# A helical minibinder against ribosomal protein uS2

An arginine projects from a loop of Malacoplasma uS2, a protein of the small ribosomal subunit, and meets acidic side chains from both helices of a 75-residue minibinder. Around it lies a surface rich in lysine and arginine, broken by hydrophobic patches. All structures and binding outcomes described here are computed predictions, and none comes from an experiment.

Target sequence: MPKKAEAKTGSSSKTTKRTVAKKDVKAEVNETNKTAEKVSSKKVNKTANSVDTNESSSNSTPSTGSKFELSSFKEKVAEIENNILQKIKENPTITGKPFRKLVSVNKLMETGAHIGLTTRKWNPKMKKFIYTKKGNNHIIDLLHTVISLNVAYNFLLDLVKANSNSESSPVLIVGTRGKTIKNHVKEQAKRSHAFYINERWLGGTLTNFSTITKSVAKFNNLILIHKNGEINKYTKKEQVELKKKTEKYAKYFSGIRTMKELPKVIILTDPEINKIAIKEARNLGIPVIAICNTNANPDLVDYVIPANNHSIKSVYLLVGLLCDAVAEAKGLPKAFAEKKDEEILLPEVIKRKPENRRQNNHSFNKN

Starting binder: MEELMELLDKVADKVDDANELILIFAEKAGPKVDEEVKEKLDEIVDESDSLHIAVEEYAQKARAEYFPMELKEEE

The two are predicted to dock like this:
């Protein structure tokens, strides 16, 4: 199937037929082979549906509602993983290359990657990625997530290896939602030697790149005068104003400071926050990888990773995995992919002081 | 104008911060409340997301229209 290699892999290369397809991939399908109909199938979503409802017994829900059903939860996770492996046996090239277990289903479920938005916020075009409704929320089919993650990983490996001779990384990572994710995008881009935009997309960054390049040059000059001491030739009032200007430019340009040519792929943590970036990339034929929650329009994205992008842990894990593909292609260490679950540390969200301390103080007072 | 763009950036940043906290609160509180309160919480999340998307899109577009003029003025 999808190799969606699509076409667009060559960035602005025309759409070949391989465009597929999610078109077909929809399918899966990514291209990679989906193949079915090669692959095709995949609307397997009924089957995917059946994979998740394989436990049709639907009991997994009750086990999440019952803390005493922990072993039942583990059995459900294993069943999902076995169904994934079975689908791969039936179509060994569904991901375009031999399947890699980049991350366990257990870890994906721990992050809440399968918990979509409320049903009223859905985009019907995401239907094939949705397993069921539970309560007021859609549940995303992790079979699709795992397959699509493999397809995107393989695409990034190939793209980055093919561009190893360029002075400019081919990868731009865009994640502008939430402080933890903004910082994580910066860290993962630096680890993988990719570019990033983490504060706010400036319209025209791709479609008006020549103007952006001029602004980046001005930013680099501001950095230079601070580093070489020329800043001290200005009055103190001017030094304050130049520092403020440097901080403003840093907000927009720190992650693209050395980007001398357009990227050949963009990775988005949230396509709904950055629709302008998607429009620009599509106008220029630049492939788009995005973490798509149930409200996204997958037709606008070349490599859809269906997952909860409202959970900090989910986005943290998925961005790390995608950046591992970039790192692996460059011979740099991986941090998330193919690691044991306990080796993957997820961010702790706001912590509160334990209430037990206060209760202990009161019981210490004795009645 | 530059001061207005900086104010808009600050508004968008504060909306983003609030949205993040609302999502964290909903994740922690949702399992602990009854159905009626949960439905209200879902509405708060949905409205916060809608506001966040609208403000960010506006900020991105406003800067796109203003930025070329800013560069010319600095020449």
């Amino acid at each position: 199937m999808p190799k969606k290699a699509e076409a667009k892999t060559g960035s602005s290369s025309k759409t070949t037929k391989r465009t597929v397809a999610k078109k077909d991939v929809k399918a899966e399908v990514n291209e990679t082979n989906k193949t079915a109909e090669k692959v095709s199938s995949k609307k397997v979503n009924k089957t995917a549906n059946s994979v998740d409802t394989n436990e049709s017994s639907s009991n997994s829900t009750p086990s999440t509602g019952s803390k005493f059903e922990l072993s039942s939860f583990k059995e459900k996770v294993a069943e999902i993983e076995n169904n994934i492996l079975q689908k791969i046996k039936e179509n060994p090239t569904i991901t375009g290359k031999p399947f890699r277990k980049l991350v366990s289903v257990n870890k994906l479920m721990e992050t809440g990657a399968h918990i979509g938005l409320t049903t009223r916020k859905w985009n019907p075009k995401m239907k094939k990625f949705i397993y069921t409704k539970k309560g007021n929320n859609h549940i995303i089919d992790l079979l699709h997530t795992v397959i699509s993650l493999n397809v995107a990983y393989n695409f990034l490996l190939d793209l980055v290896k093919a561009n190893s001779n360029s002075e400019s990384s081919p990868v731009l990572i865009v994640g502008t939602r939430g402080k933890t994710i903004k910082n994580h995008v910066k860290e993962q881009a630096k680890r993988s030697h990719a570019f990033y935009i983490n504060e706010r997309w400036l319209g025209g960054t791709l479609t008006n790149f020549s103007t952006i390049t001029k602004s980046v040059a001005k930013f680099n000059n501001l950095i230079l005068i601070h580093k070489n001491g020329e800043i001290n030739k200005y009055t103190k009032k001017e030094q304050v104003e130049l520092k403020k200007k440097t901080e403003k430019y840093a907000k927009y340009f720190s992650g693209i400071r050395t980007m001398k040519e357009l990227p050949k792929v963009i990775i988005l943590t949230d396509p709904e926050i950055n629709k302008i970036a998607i429009k620009e990339a599509r106008n220029l034929g630049i492939p788009v990888i995005a973490i798509c929650n149930t409200n996204a329009n997958p037709d606008l994205v070349d490599y859809v990773i269906p997952a909860n992008n409202h959970s900090i842990k989910s986005v943290y894990l998925l961005v790390g995995l995608l950046c591992d593909a970039v790192a692996e292609a460059k011979g740099l260490p991986k941090a998330f992919a193919e690691k044991k679950d306990e080796e993957i540390l997820l961010p702790e969200v706001i912590k509160r002081k334990p209430e037990n301390r206060r209760q202990n103080n009161h019981s210490f007072n004795k009645n | 104008m530059e001061e207005l763009m900086e104010l808009l950036d600050k508004v968008a940043d504060k909306v983003d911060d609030a949205n993040e906290l609302i999502l964290i609160f909903a994740e922690k509180a949702g399992p602990k409340v009854d159905e009626e309160v949960k439905e209200k919480l879902d509405e708060i999340v949905d409205e916060s997301d809608s506001l966040h998307i609208a403000v960010e899109e506006y900020a991105q577009k406003a800067r796109a229209e203003y930025f070329p003029m800013e560069l010319k003025e600095e020449e």

This arginine is the target's Arg200, paired with the binder's Asp9, Asp13 and Glu56. Each variant is made from, and compared with, the best design so far, called the reference. Replacements are always in the binder, and the contact partners named for a binder residue always belong to the target.

## Both helices and the acidic C-terminus

The first variant is Glu20Trp/Asp42Thr. In helix 1, Glu20 rests against the target's Gly178 and Ile312 and hydrogen-bonds to the Lys179 backbone, while Asp42 in helix 2 meets Thr118 and Asn136. Predicted binding is far weaker, and the binder cannot be placed reliably. A bulky indole may fit poorly where a carboxylate met the backbone, although either replacement could be responsible.

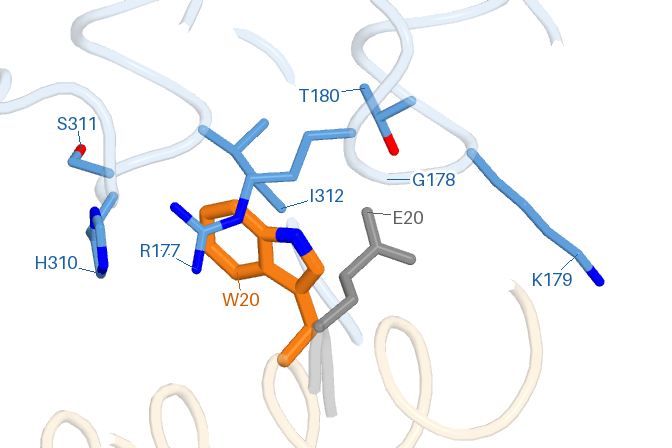
Glu20Trp is overlaid on the reference pose near Gly178, Lys179 and Ile312, with the old side chain gray, the new one orange and target residues blue. The close-ups each come from a single predicted structure, whose polar contacts are dashed; the text counts only contacts that most of the models share.

Ala12Val/Lys28Tyr enlarges helix 1 residues that only graze the target, Ala12 at Arg200 and Lys28 at Val349 and Ile350. The variant scores far below the reference. No dependable complex emerges, so crowding remains only a guess.

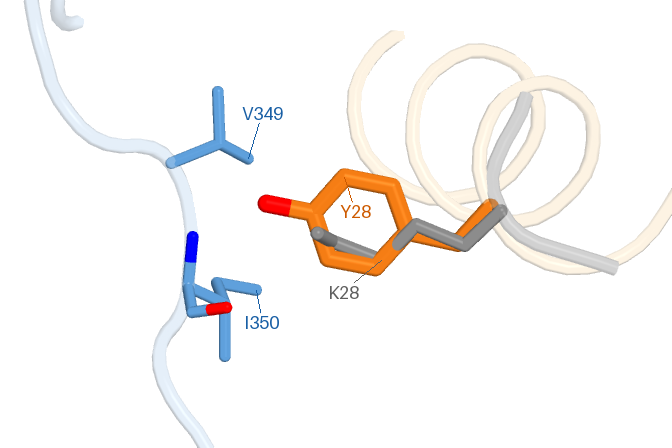
Lys28Tyr is overlaid on the reference pose beside the target's Val349 and Ile350.

In Ile24Met/Glu56Thr, the original isoleucine lies against the target's Ile312 and Val349, and the glutamate pairs with Arg200 and touches Ile273. The modelled interface deteriorates greatly. The binder docks differently, leaving Met24 without a stable partner and Thr56 brushing the target's His310, which suggests that the lost packing, the lost salt bridge or both help to position it.

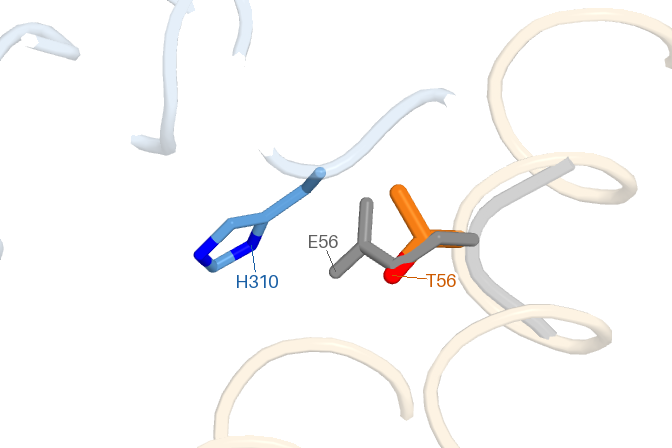
Glu56Thr appears near the target's His310, with the old binder overlaid on the new pose.

Near the C-terminus, Glu70Lys/Glu74Trp replaces acids that form salt bridges, Glu70 with the target's Lys248 and Glu74 with Lys218 and Lys245. The pair is expected to reduce affinity sharply. No reliable pose is found, but reversing one charge and removing another plausibly weakens attraction to these lysines.

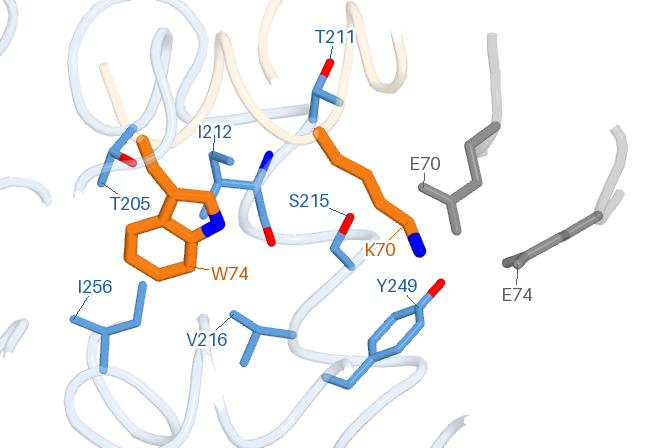
Glu70Lys/Glu74Trp is overlaid on the reference pose near the target's Thr211, Ser215 and Tyr249.

Glu20Phe/Asp46Tyr/Glu56Ser revisits the glutamates facing the target's Lys179 and Arg200, and also replaces Asp46, which engages Thr118, Arg120 and Lys121. This variant is predicted to bind far worse, again without a trustworthy placement. Withdrawing so much negative charge from a basic site is a likely cause.

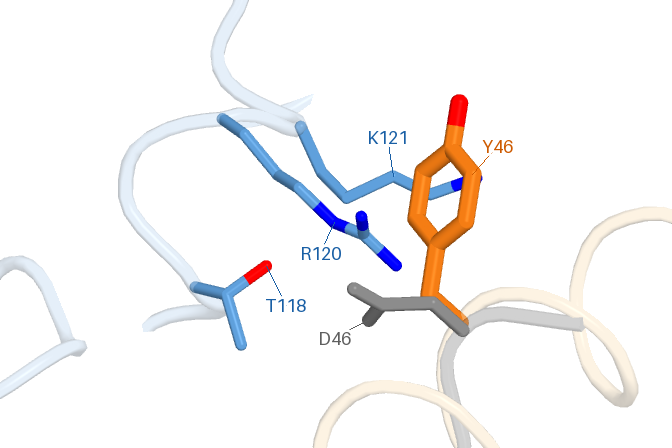
Asp46Tyr is overlaid on the reference pose beside the target's Thr118, Arg120 and Lys121.

Tyr66Asp/Glu74Asp exchanges a tyrosine with no lasting target contact and shortens the glutamate that reaches Lys218 and Lys245. Predicted binding is stronger, and the variant becomes the reference. Asp66 only skims the target's Lys248, and Asp74 has no stable partner. These contacts do not explain the gain, though added negative charge may contribute.

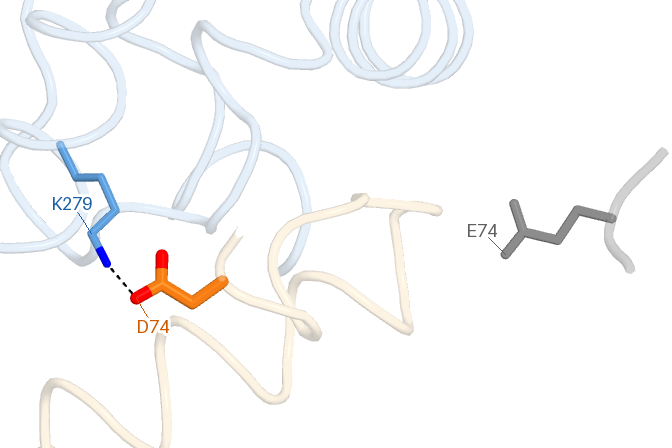
Glu74Asp is shown with the target's Lys279, the old binder overlaid on the new pose.

## Helix 2 and the basic loops

Glu39Gln/Asp49Trp combines a position lacking a regular partner with a closely engaged one: Asp49 forms salt bridges with the target's Lys121 and Arg177 and hydrogen-bonds to His310. The variant scores below the reference. In a shifted pose, Trp49 lies against Arg177 and retains a bond to His310, but this packing probably cannot repay the lost charge pairing.

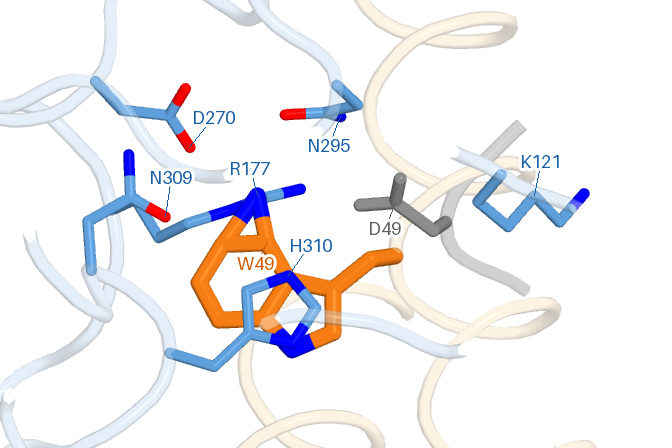
Asp49Trp is shown among the target's Lys121, Arg177 and His310.

Asp42Arg/Asp49Ala truncates the same aspartate and reverses the charge of Asp42, beside the target's Thr118 and Asn136. The modelled interface deteriorates. The binder shifts, Arg42 makes only glancing contact with Ile115 and Asn137, and Ala49 keeps just the packing against His310. Losing the acid at position 49 may again matter, as may adding a cation near a basic loop.

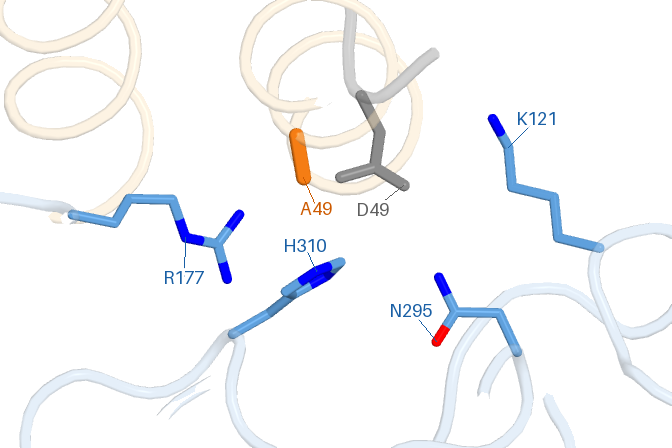
Asp49Ala is shown with the target's Lys121, Arg177 and His310.

Asp46Glu/Asp49Glu/His52Tyr lengthens the acids facing the target's Arg120 and Arg177 and replaces a histidine lying against Arg177 and Ile273. Predicted binding is essentially unchanged, so the reference stays. Although the pose shifts, Glu46 still pairs with Arg120, Glu49 still pairs with Arg177, and Tyr52 keeps the histidine's partners. Conserving charge and ring character seems to be tolerated, even though Glu49 loses Lys121 and approaches the target's Asp270.

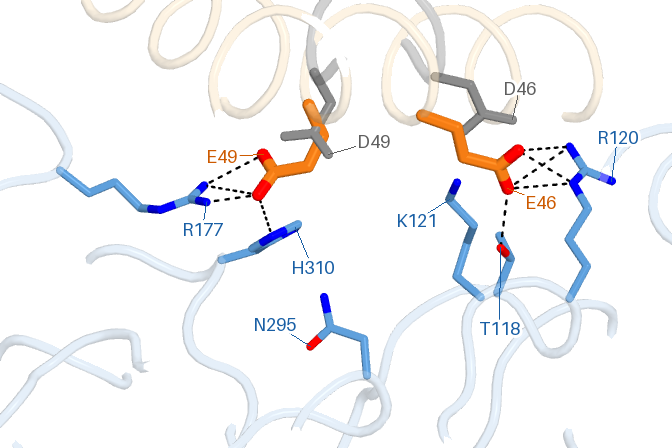
Asp46Glu/Asp49Glu is shown facing the target's Arg120, Lys121, Arg177 and His310.

Asp46Glu/Arg63Leu joins the same lengthening beside Arg120 to the replacement of an arginine that touches the target's Leu202 and sits close to Lys248. The variant is predicted to bind better, and both replacements are carried forward. Glu46 retains its partners, and Leu63 lightly contacts Arg200, Leu202 and Tyr252. New salt bridges link the binder's Asp9 and Glu39 to Lys251 and Arg120, respectively. Relief of repulsion from Lys248 is a plausible reason, though neither replacement is tested alone.

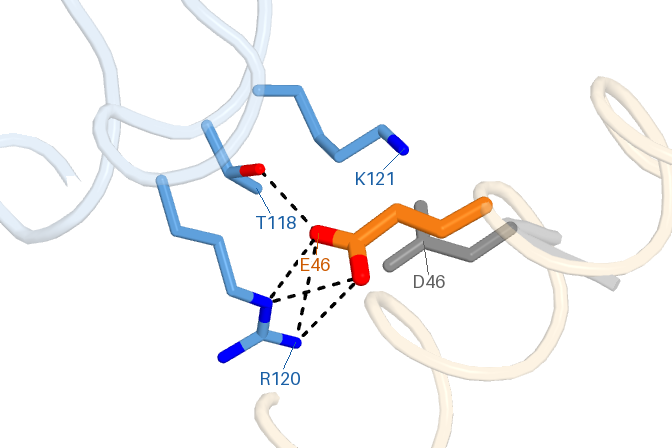
Asp46Glu is shown beside the target's Thr118, Arg120 and Lys121.

## The aromatic patch and its surroundings

In Pro31Ile/Tyr58Phe/Pro68Glu, only Pro68 starts with any consistent contact, a faint one with the target's Thr211, Ser215, Lys218 and Tyr249. Predicted binding is much weaker. Glu68 reaches Asn208 and Thr211, but the binder moves and its Asp13 parts from Arg200 and Lys251. Replacing prolines may alter the backbone geometry, although the contacts do not establish this.

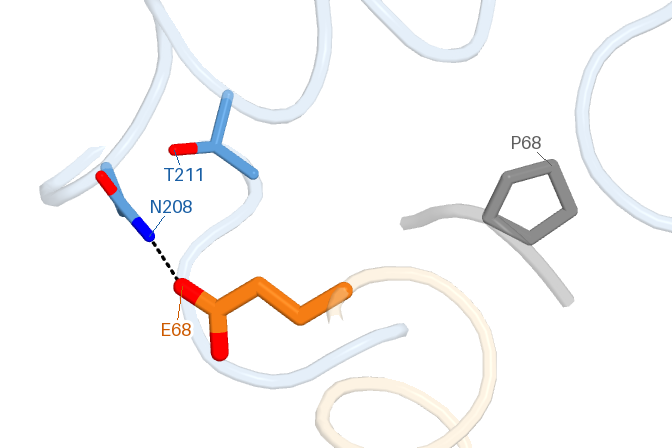
Pro68Glu appears beside the target's Asn208 and Thr211, with the old binder overlaid on the new pose.

Asp66Tyr/Phe67Ile restores tyrosine where Asp66 now pairs with the target's Lys248, and replaces a phenylalanine nestled among Leu202, Lys248, Tyr249, Tyr252 and Phe253. The variant scores about level with the reference and is not retained. Tyr66 has no stable partner, but Ile67 keeps the hydrophobic contacts and the binder's Glu6 takes up Lys248. The patch apparently accepts an aliphatic side chain, and the Asp66 bridge seems dispensable in this setting.

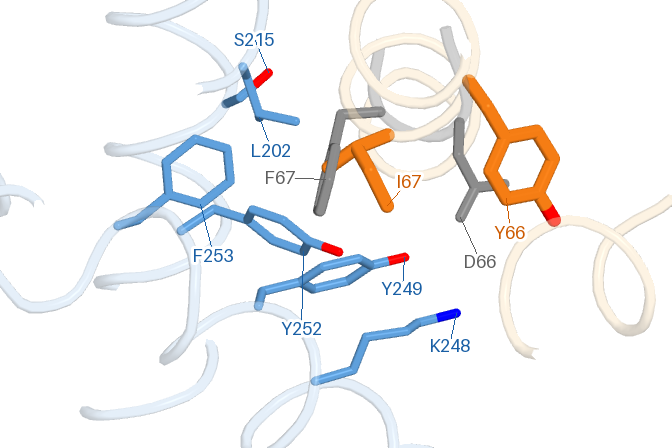
Asp66Tyr/Phe67Ile is shown with the target's Leu202, Lys248, Tyr249, Tyr252 and Phe253.

## The Arg177 loop and the interface margins

His52Arg/Leu63Ala changes the ring against the target's Arg177 and Ile273 and trims the leucine that brushes Arg200, Leu202 and Tyr252. It is expected to reduce affinity greatly. Arg52 hydrogen-bonds to Thr176 but brings positive charge close to Lys182, while Ala63 remains marginal. Because tyrosine is tolerated at position 52 in another variant, repulsion is a reasonable suspect, though the smaller residue at 63 may share the cost.

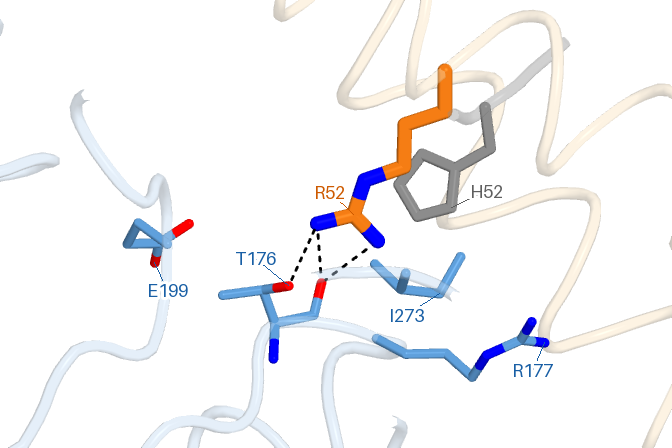
His52Arg appears near the target's Thr176, Arg177 and Ile273, with the old binder overlaid on the new pose.

Asp42Leu/Leu71Glu replaces an aspartate touching the target's Thr118 and a leucine that currently has no persistent contact. The variant is predicted to bind much worse. Leu42 disengages, Glu71 hydrogen-bonds to Ser210, and the displaced binder loses the bridges from its Asp9 to Lys251 and its Asp13 to Arg200. Asp42 may help to hold the binder in register, since every variant replacing it fares worse, but each also carries another change.

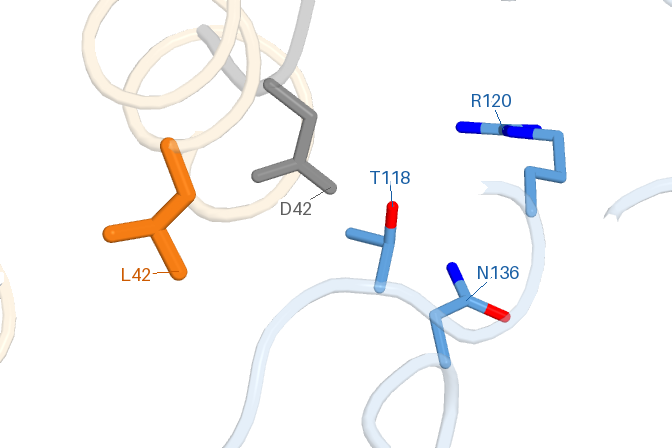
Asp42Leu is shown near the target's Thr118, Arg120 and Asn136.

In Asp16Asn/Val37Thr/Pro68Ala, the original Asp16 touches the target's Arg177, bonds to the Gly178 backbone and pairs with Lys182. Val37 has no regular partner, and Pro68 grazes the surface around Thr211. The modelled interface improves, and this variant becomes the reference. Asn16 gives up the salt bridge but bonds to the backbones of both Thr176 and Gly178, while the binder's Glu70 regains Lys248. An amide both donates and accepts hydrogen bonds, which may suit this loop. Thr37 and Ala68 make little or no contact but could act through the helix, so the credit cannot be assigned.

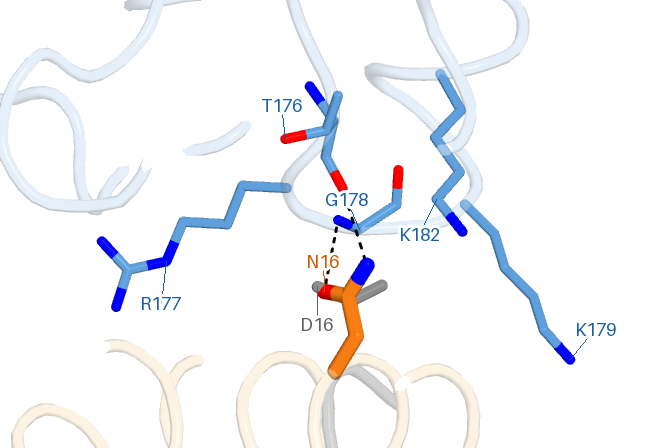
Asp16Asn is shown beside the target's Thr176, Arg177, Gly178 and Lys182.

## The interface as a whole

The best design carries Asp16Asn/Val37Thr/Asp46Glu/Arg63Leu/Tyr66Asp/Pro68Ala/Glu74Asp. It is predicted to bind far better than the starting binder, and its interface is modelled with confidence.

Final binder: MEELMELLDKVADKVNDANELILIFAEKAGPKVDEETKEKLDEIVEESDSLHIAVEEYAQKALAEDFAMELKEDE

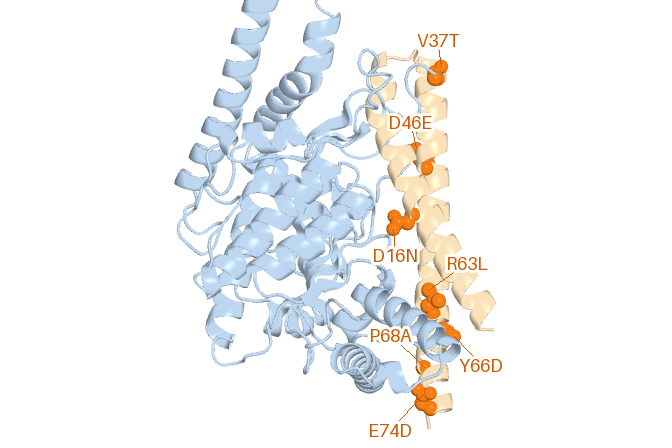
The final complex shows the target in pale blue and the binder in pale orange, with side chains that differ from the start as orange spheres.

The predictions favor an acidic binder face matched to the target's basic residues. The binder's Asp9, Asp13 and Glu56 surround Arg200, and acids at positions 46 and 49, of either length, pair with Arg120 and Arg177. Its C-terminal acids meet Lys248 and Lys218. Along the target backbone from Thr176 to Lys179, the favored design offers hydrogen-bonding side chains, asparagine at 16 and glutamate at 20.

Nonpolar contacts complete the fit. They involve isoleucine at binder position 24 against Ile312 and Val349, histidine or tyrosine at 52 against Arg177 and Ile273, and phenylalanine or isoleucine at 67 in the aromatic patch.

The predictions disfavor variants with large aromatics at binder position 20, without the acids at 42, 49 or 56, or with positive charge at 52, 63 or 70, close to target lysines. Because every variant combines replacements, these preferences for individual positions remain inferences.